The starting design is a nanobody (VHH) modelled against a DUF1398 family protein from Bacillaceae. All structures and outcomes here come from computation rather than measurement.

Target sequence: MLDELSQRGINEYEIEVATGQATYKGVYKEFKTDSQVNLVVSDNFNRKKVLAAIANISLPFLAFLQEIAEAGIVSYRVLIQEKKVLYLGARGEEIEEQLKI

Starting design: EVQLLESGGGLVQPGGSLRLSCAASGRTDFIAIMAWFRQAPGKERELVSEIYGSDNSEYADSVKGRFTISRDNSKNTLYLQMNSLKPEDTAVYYCNALKLGKVYVESYWGQGTLVTVSS

Numbering runs sequentially along each chain, not by an antibody scheme. In CDR1, the binder's F30 rests against target G20, Q36 and F61, while A32 meets Y24 and I33 meets R8 and F31. Target R8 also pairs with the binder's E50, hydrogen bonds to its N96 and lies against its F37 and L98. In CDR2, E50 and E58 form salt bridges to target K29, and Y52 covers target K29 and F31. CDR3 lays L100, K102, V103 and V105 along a largely hydrophobic target surface that includes L5, Y13, F61, F64 and V85.

Each trial is compared with the parent sequence, the best design up to that point.

## Trial 1: position 30

Replacing F with V at position 30, in CDR1, is predicted to be deleterious. Valine still touches target Q36 and F61, but the contact with G20 and the backbone hydrogen bond to Q36 are lost. A short, branched side chain probably fills this site less well than a flat ring. The parent sequence stays.

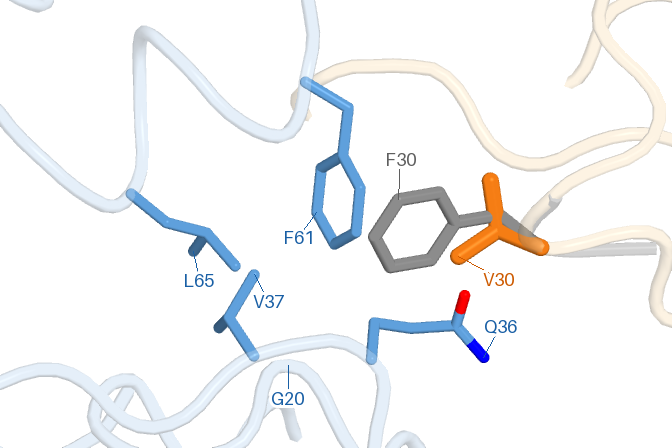
F to V at position 30 near target G20, Q36 and F61, with the old side chain gray, the new one orange and target residues blue. In every panel, a dashed line is a polar contact in that particular model; only those that persist from model to model count as bonds in the text.

## Trial 2: positions 29, 100 and 101

D to V at position 29 in CDR1, with L to Y at 100 and G to P at 101 in CDR3, is predicted to be damaging. Position 29 only grazes target Q36 either way, and proline settles against target F61. Tyrosine, however, gives up leucine's contacts with target Y13, I15 and F61 for one with Y24. The ring may not fit there, though the three effects cannot be separated. None is kept.

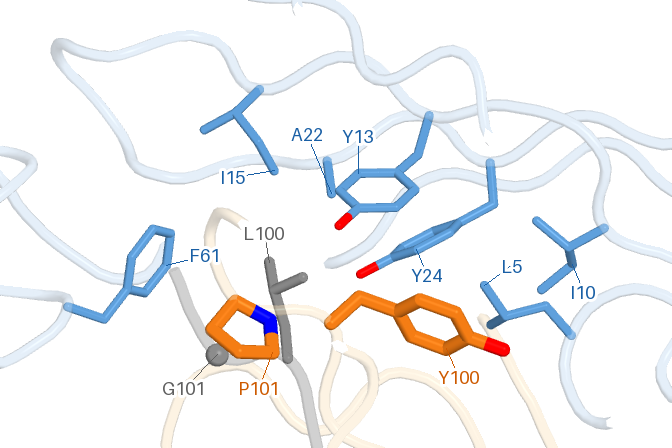
L to Y at position 100 and G to P at 101, with target Y13, I15, Y24 and F61.

## Trial 3: positions 30 and 35

Two CDR1 replacements, F to W at position 30 and A to I at 35, are together predicted to be deleterious. Tryptophan retains phenylalanine's packing partners and adds target V37 and L65, but loses the backbone hydrogen bond to Q36. Isoleucine presses against target R8, which alanine hardly reached. Either larger residue could be crowding its site, and both are dropped.

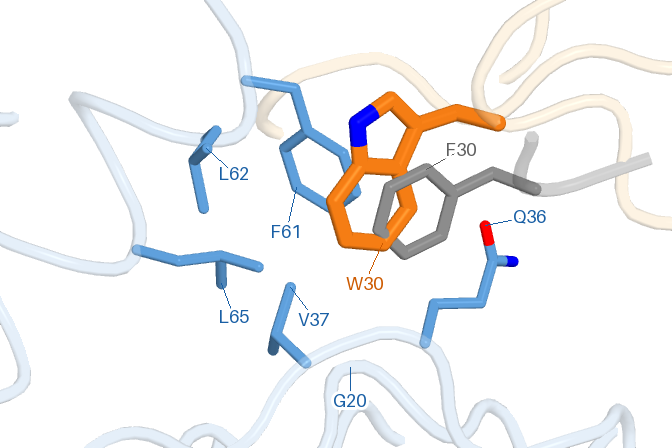
F to W at position 30, with target G20, Q36, V37, F61 and L65.

## Trial 4: positions 101 and 107

In CDR3, G to I at position 101 plus S to Y at 107 is predicted to be damaging. Isoleucine finds no lasting partner. Tyrosine reaches target M1 and E4 and hydrogen bonds to the M1 backbone, but the binder's L98 leaves target R8 and its V105 leaves L5. The new contacts may come at the expense of how the loop sits. The parent sequence is unchanged.

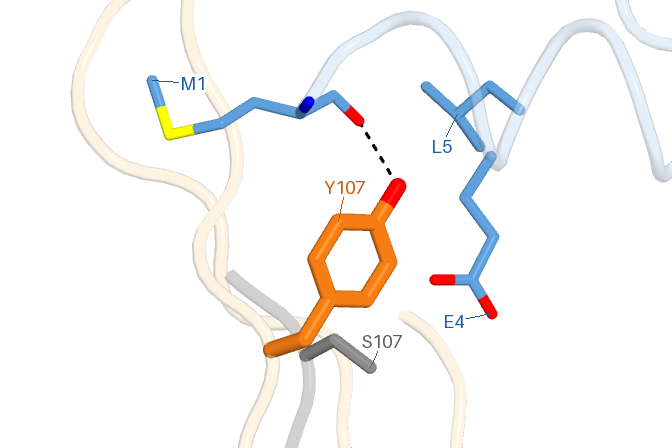
S to Y at position 107, with target M1, E4 and L5.

## Trial 5: position 32

A to V at position 32, in CDR1, is predicted to be beneficial. Alanine touches only target Y24, whereas valine spans Y24 and F31. Its extra methyl groups plausibly fill space between these aromatic rings, outweighing a lost contact between the binder's L100 and target I15. V32 enters the parent sequence.

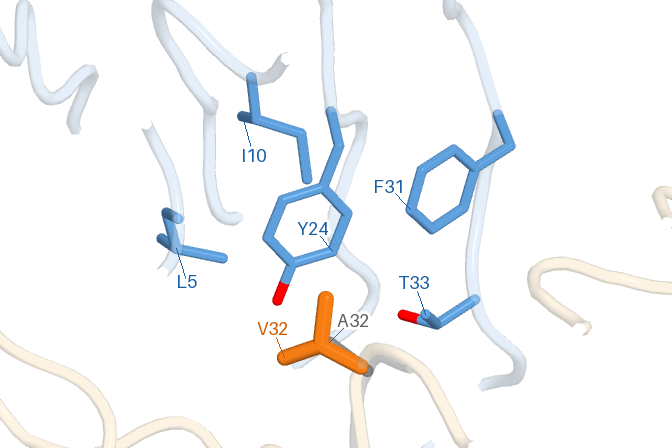
A to V at position 32, with target Y24, F31 and T33.

## Trial 6: position 102

The replacement of K with P at position 102, in CDR3, is predicted to be neutral. In the parent sequence, lysine hydrogen bonds to the target backbone at A53, I54 and N56 and lies against F64. Proline gives up those bonds, but nestles against target F61 and F64 and makes a backbone hydrogen bond to Y76. The exchange appears even, and K102 remains.

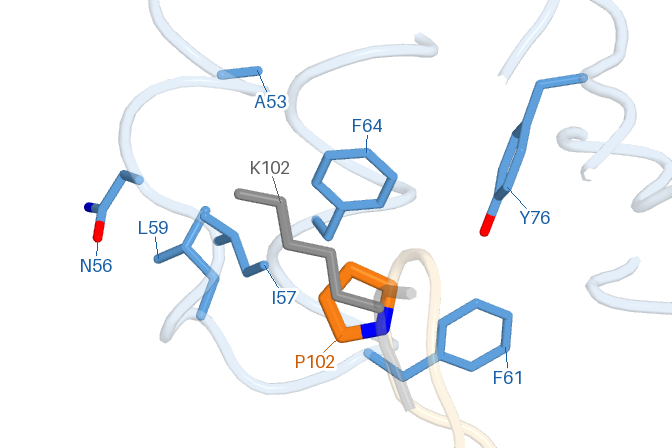
K to P at position 102, with target A53, N56, F61, F64 and Y76.

## Trial 7: positions 52, 104 and 105

Combining Y to I at position 52 in CDR2 with Y to A at 104 and V to I at 105 in CDR3 is predicted to be strongly deleterious. I52 keeps target F31 but loses K29, position 104 stays marginal, and I105 adds target Y13 to L5. In CDR1, V32 slips from target F31 to T33 and I33 leaves R8. This shift may matter more than the local changes. All three are discarded.

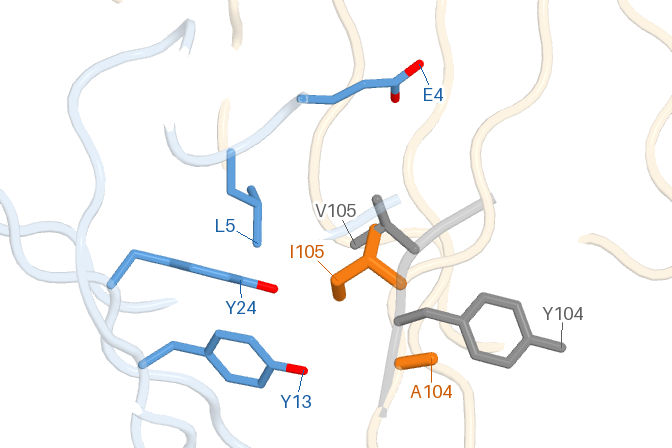
V to I at position 105 and Y to A at 104, with target E4, L5, Y13 and Y24.

## Trial 8: positions 33, 52 and 98

I to V at position 33, Y to K at 52 and L to S at 98, one in each CDR, are predicted to be severely damaging. The complex can no longer be placed with confidence, so the new contacts are unknown. In the parent sequence, I33 and L98 flank target R8, and Y52 covers target K29. Shrinking the first two while bringing a positive charge near K29 could undermine this whole region. Nothing carries forward.

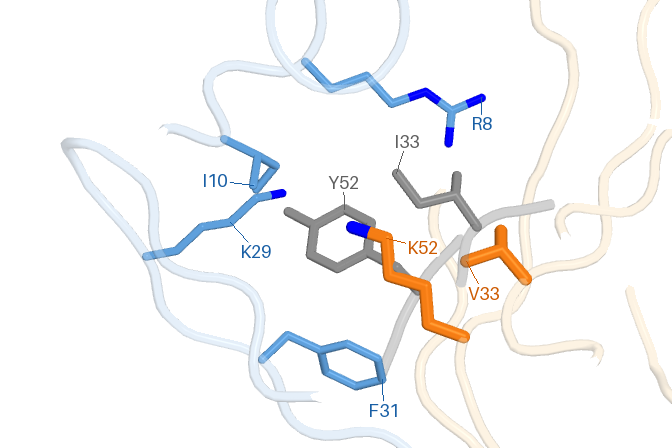
Y to K at position 52 and I to V at 33, with target R8, I10, K29 and F31.

## Trial 9: positions 29 and 56

A deleterious effect is predicted for D to R at position 29 in CDR1 with N to R at 56 in CDR2. R29 only brushes the target, while R56 hydrogen bonds to the backbone of target E30. The binder's F30 loses its hydrogen bond to Q36, and V32 loses target F31. Added positive charge may also suit a surface bearing R8 and K29 poorly. Neither arginine is retained.

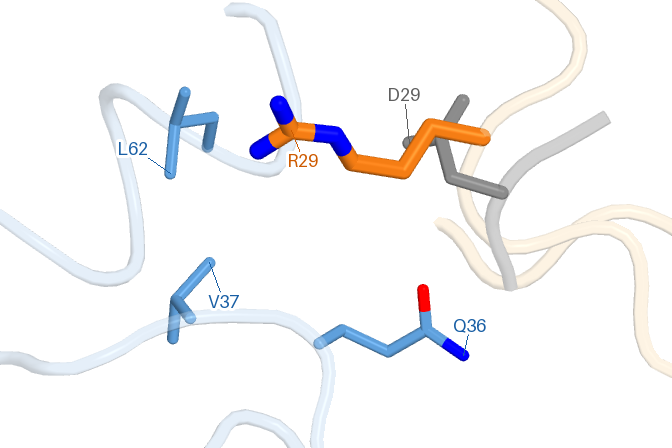
D to R at position 29, with target Q36, V37 and L62.

## Trial 10: positions 32 and 100

V to F at position 32 together with L to Y at 100 is predicted to be highly damaging. F32 adds target L5 and T33 to valine's contacts. Y100 leaves target Y13, gains I15 and A22, and hydrogen bonds to T33 and the G20 backbone. Yet the binder's F30 loses its bond to Q36, and I33 leaves R8. Two large rings, both reaching target T33, may displace their neighbours. The parent sequence stands.

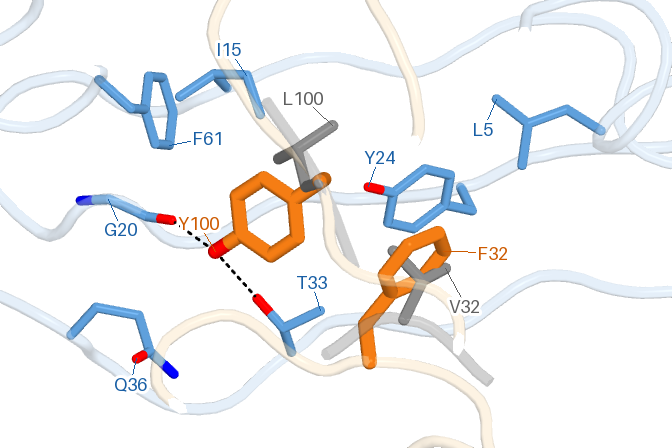
L to Y at position 100 and V to F at 32, with target L5, I15, G20, Y24, T33 and F61.

## Trial 11: positions 32 and 105

Reverting V to A at position 32, alongside V to I at 105, is predicted to be strongly deleterious. Alanine forfeits target F31, undoing the gain of trial 5. I105 extends beyond target L5 to Y13 and Y24, while the binder's I33 loses R8 and Y52 loses K29. The size of the drop suggests that isoleucine carries a cost too, though it is not tested alone. Both are set aside.

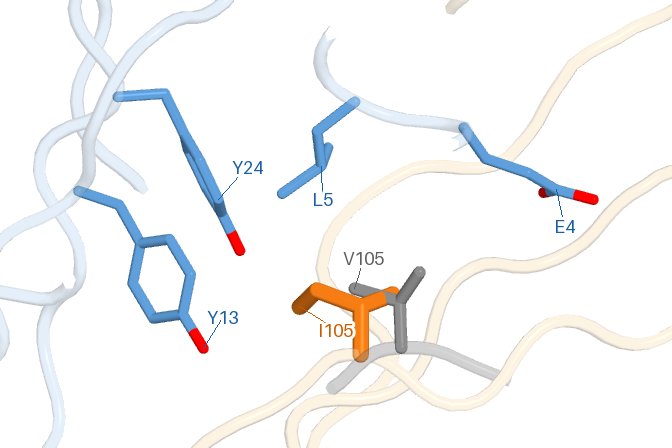
V to I at position 105, with target L5, Y13 and Y24.

## Trial 12: positions 30, 31 and 56

F to L at position 30, I to V at 31 and N to V at 56 are jointly predicted to be very damaging. Leucine holds target Q36 and F61 but loses G20, L65 and the backbone hydrogen bond, echoing trial 1. Positions 31 and 56 lose what little contact they had. V32 and I33 again slip off target F31 and R8, suggesting a poorly seated CDR1. The parent sequence is retained.

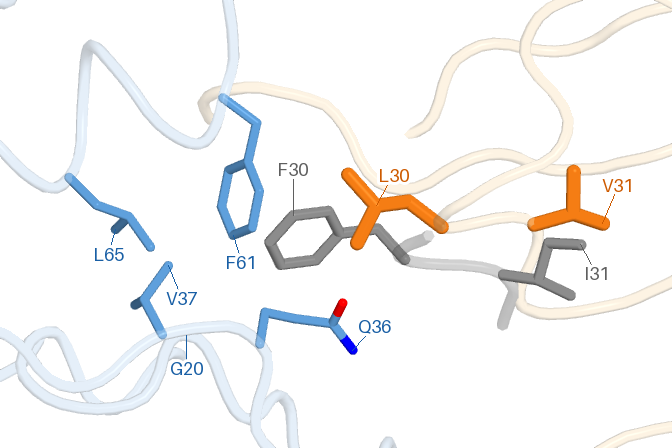
F to L at position 30 and I to V at 31, with target G20, Q36, F61 and L65.

## Trial 13: position 52

On its own, Y to L at position 52 is predicted to be tolerated. Leucine preserves the contact with target F31 and lets go of K29. This CDR2 site therefore seems to need hydrophobic cover for F31 more than it needs a ring. With no gain, Y52 stays.

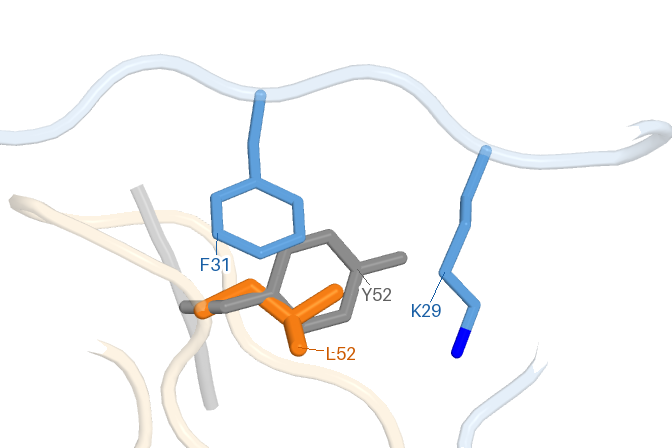
Y to L at position 52, with target K29 and F31.

## Trial 14: position 98

A strongly deleterious outcome is predicted for L to F at position 98, in CDR3. Phenylalanine keeps target E4 and R8 and adds L5, but the binder's V32 moves from F31 to T33 and I33 loses R8. The larger side chain probably wedges against this target helix and shifts CDR1. Even a single replacement can add contact and still cost a great deal. L98 is kept.

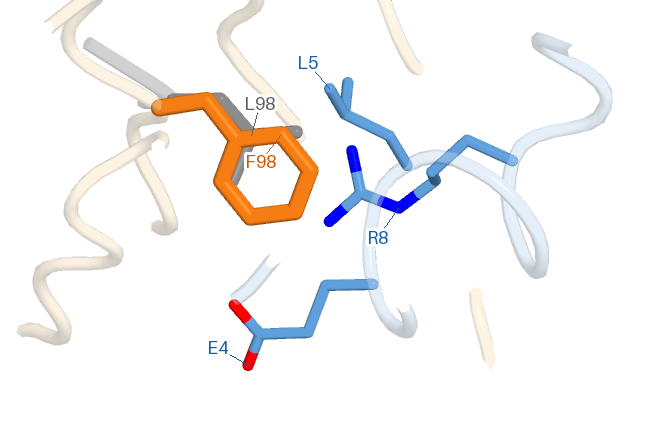
L to F at position 98, with target E4, L5 and R8.

## Trial 15: positions 29, 52 and 98

D to S at position 29, Y to V at 52 and L to M at 98 are predicted to be severely damaging as a set. Serine stays peripheral, and V52 touches only target F31. Methionine reaches target L5 as phenylalanine did, and V32 and I33 suffer the same losses. The resemblance casts suspicion on position 98 without isolating it. None is adopted.

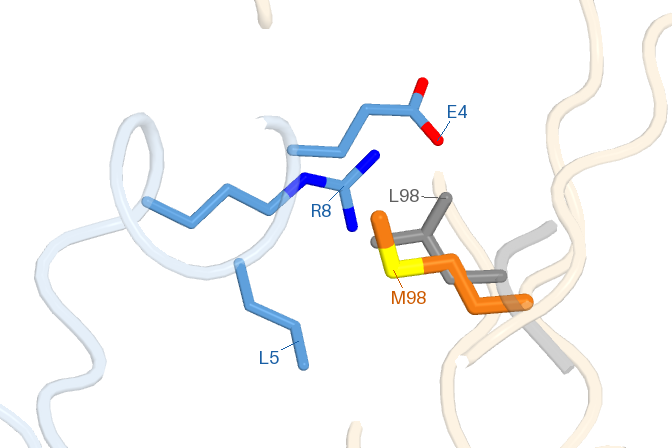
L to M at position 98, with target E4, L5 and R8.

## Trial 16: positions 100 and 102

L to Q at position 100 with K to P at 102 is predicted to be advantageous. Glutamine keeps leucine's contacts with target Y13 and F61, adds I15, and hydrogen bonds to Y13 and Y24. Its slim side chain ends in an amide, a good partner for tyrosine hydroxyls. Proline trades lysine's bonds for contact with target I57 and F61 and a backbone bond to Y76, retaining F64. Since proline alone was neutral, the gain likely comes from glutamine or the pairing. Both join the parent sequence.

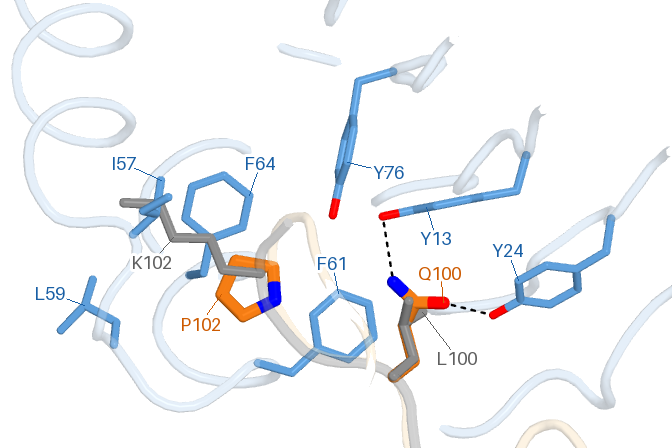
K to P at position 102 and L to Q at 100, with target Y13, Y24, I57, F61, F64 and Y76.

## Trial 17: positions 52, 101 and 103

The prediction is neutral for Y to F at position 52, G to Q at 101 and V to T at 103. F52 covers target K29 and F31 just as tyrosine does. Q101 adds a hydrogen bond to the backbone of target F61, and T103, similar in shape to valine, swaps target I57 for V78. Meanwhile Q100 loses target I15, so gains and losses may cancel. The parent sequence stays.

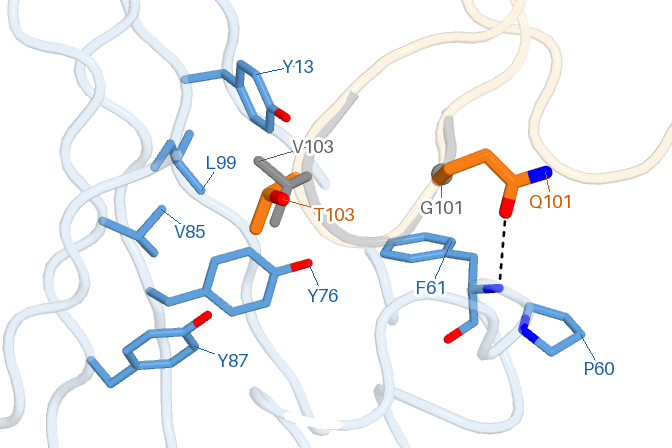
V to T at position 103 and G to Q at 101, with target Y13, F61, V85 and L99.

## Trial 18: position 33

I to L at position 33, in CDR1, is predicted to be tolerated. Leucine loses target F31 but stays against R8, which suggests that R8 is the more important partner here. I33 remains.

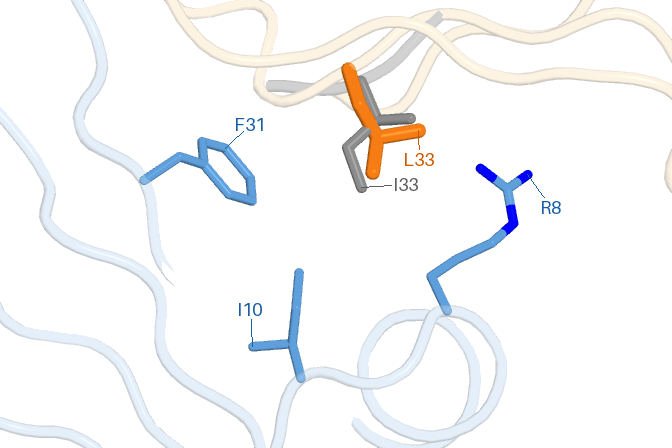
I to L at position 33, with target R8, I10 and F31.

## Trial 19: positions 34, 96 and 103

M to L at position 34 in CDR1, with N to E at 96 and V to T at 103 in CDR3, is predicted to be beneficial. Position 34 makes no persistent target contact with either residue. Glutamate turns asparagine's hydrogen bond to target R8 into a salt bridge, although the binder's L98 leaves R8. Threonine keeps target V85 but loses I57, L99 and the backbone bond to Y13. The charge pair is the most plausible source of the gain, but it is not tested separately. All three are carried forward.

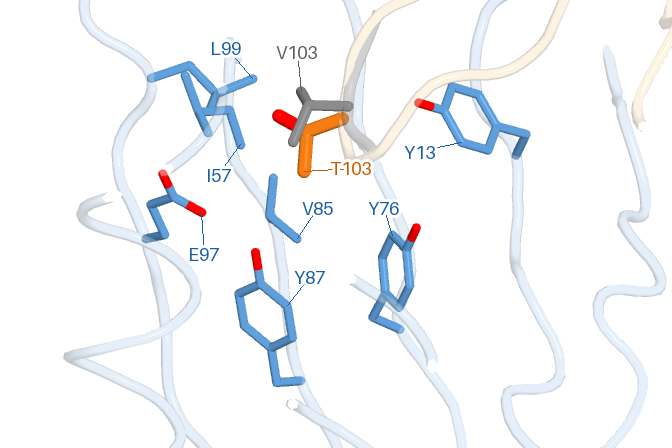
V to T at position 103, with target Y13, I57, V85 and L99.

## What the target asks of a binder

The best design overall carries V32, L34, E96, Q100, P102 and T103. It is predicted to be far better than the starting design, and its interface is modelled with confidence.

Final design: EVQLLESGGGLVQPGGSLRLSCAASGRTDFIVILAWFRQAPGKERELVSEIYGSDNSEYADSVKGRFTISRDNSKNTLYLQMNSLKPEDTAVYYCEALKQGPTYVESYWGQGTLVTVSS

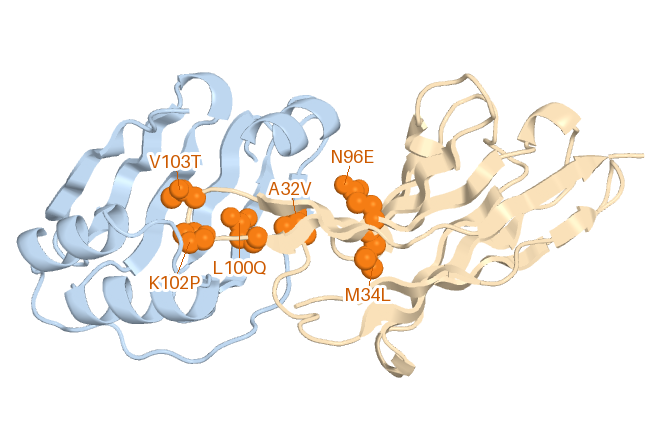
The final complex, with the target pale blue, the binder pale orange and side chains that differ from the start as orange spheres.

The predictions favor acidic partners for the target's basic residues: binder E50 and E96 for R8, and E50 and E58 for K29, although positions 50 and 58 are never varied. They favor hydrophobic residues of well-matched size nearby: phenylalanine at 30 against target Q36 and F61, valine at 32 between Y24 and F31, isoleucine or leucine at 33 against R8, and tyrosine or leucine at 52 over F31.

In CDR3, the favored pattern is leucine at 98 beside target E4, glutamine at 100 bonding to Y13 and Y24, proline at 102 against F61 and F64, a small branched residue at 103 on V85, and valine at 105 on L5.

The predictions argue against valine at 30 and phenylalanine at 98. With less certainty, because these come only in combinations, they disfavor tyrosine at 100, isoleucine at 105 and added positive charge in CDR1 or CDR2. Above all, they warn against extra bulk that gains local contact while pulling the binder's V32 off target F31 or its I33 off R8.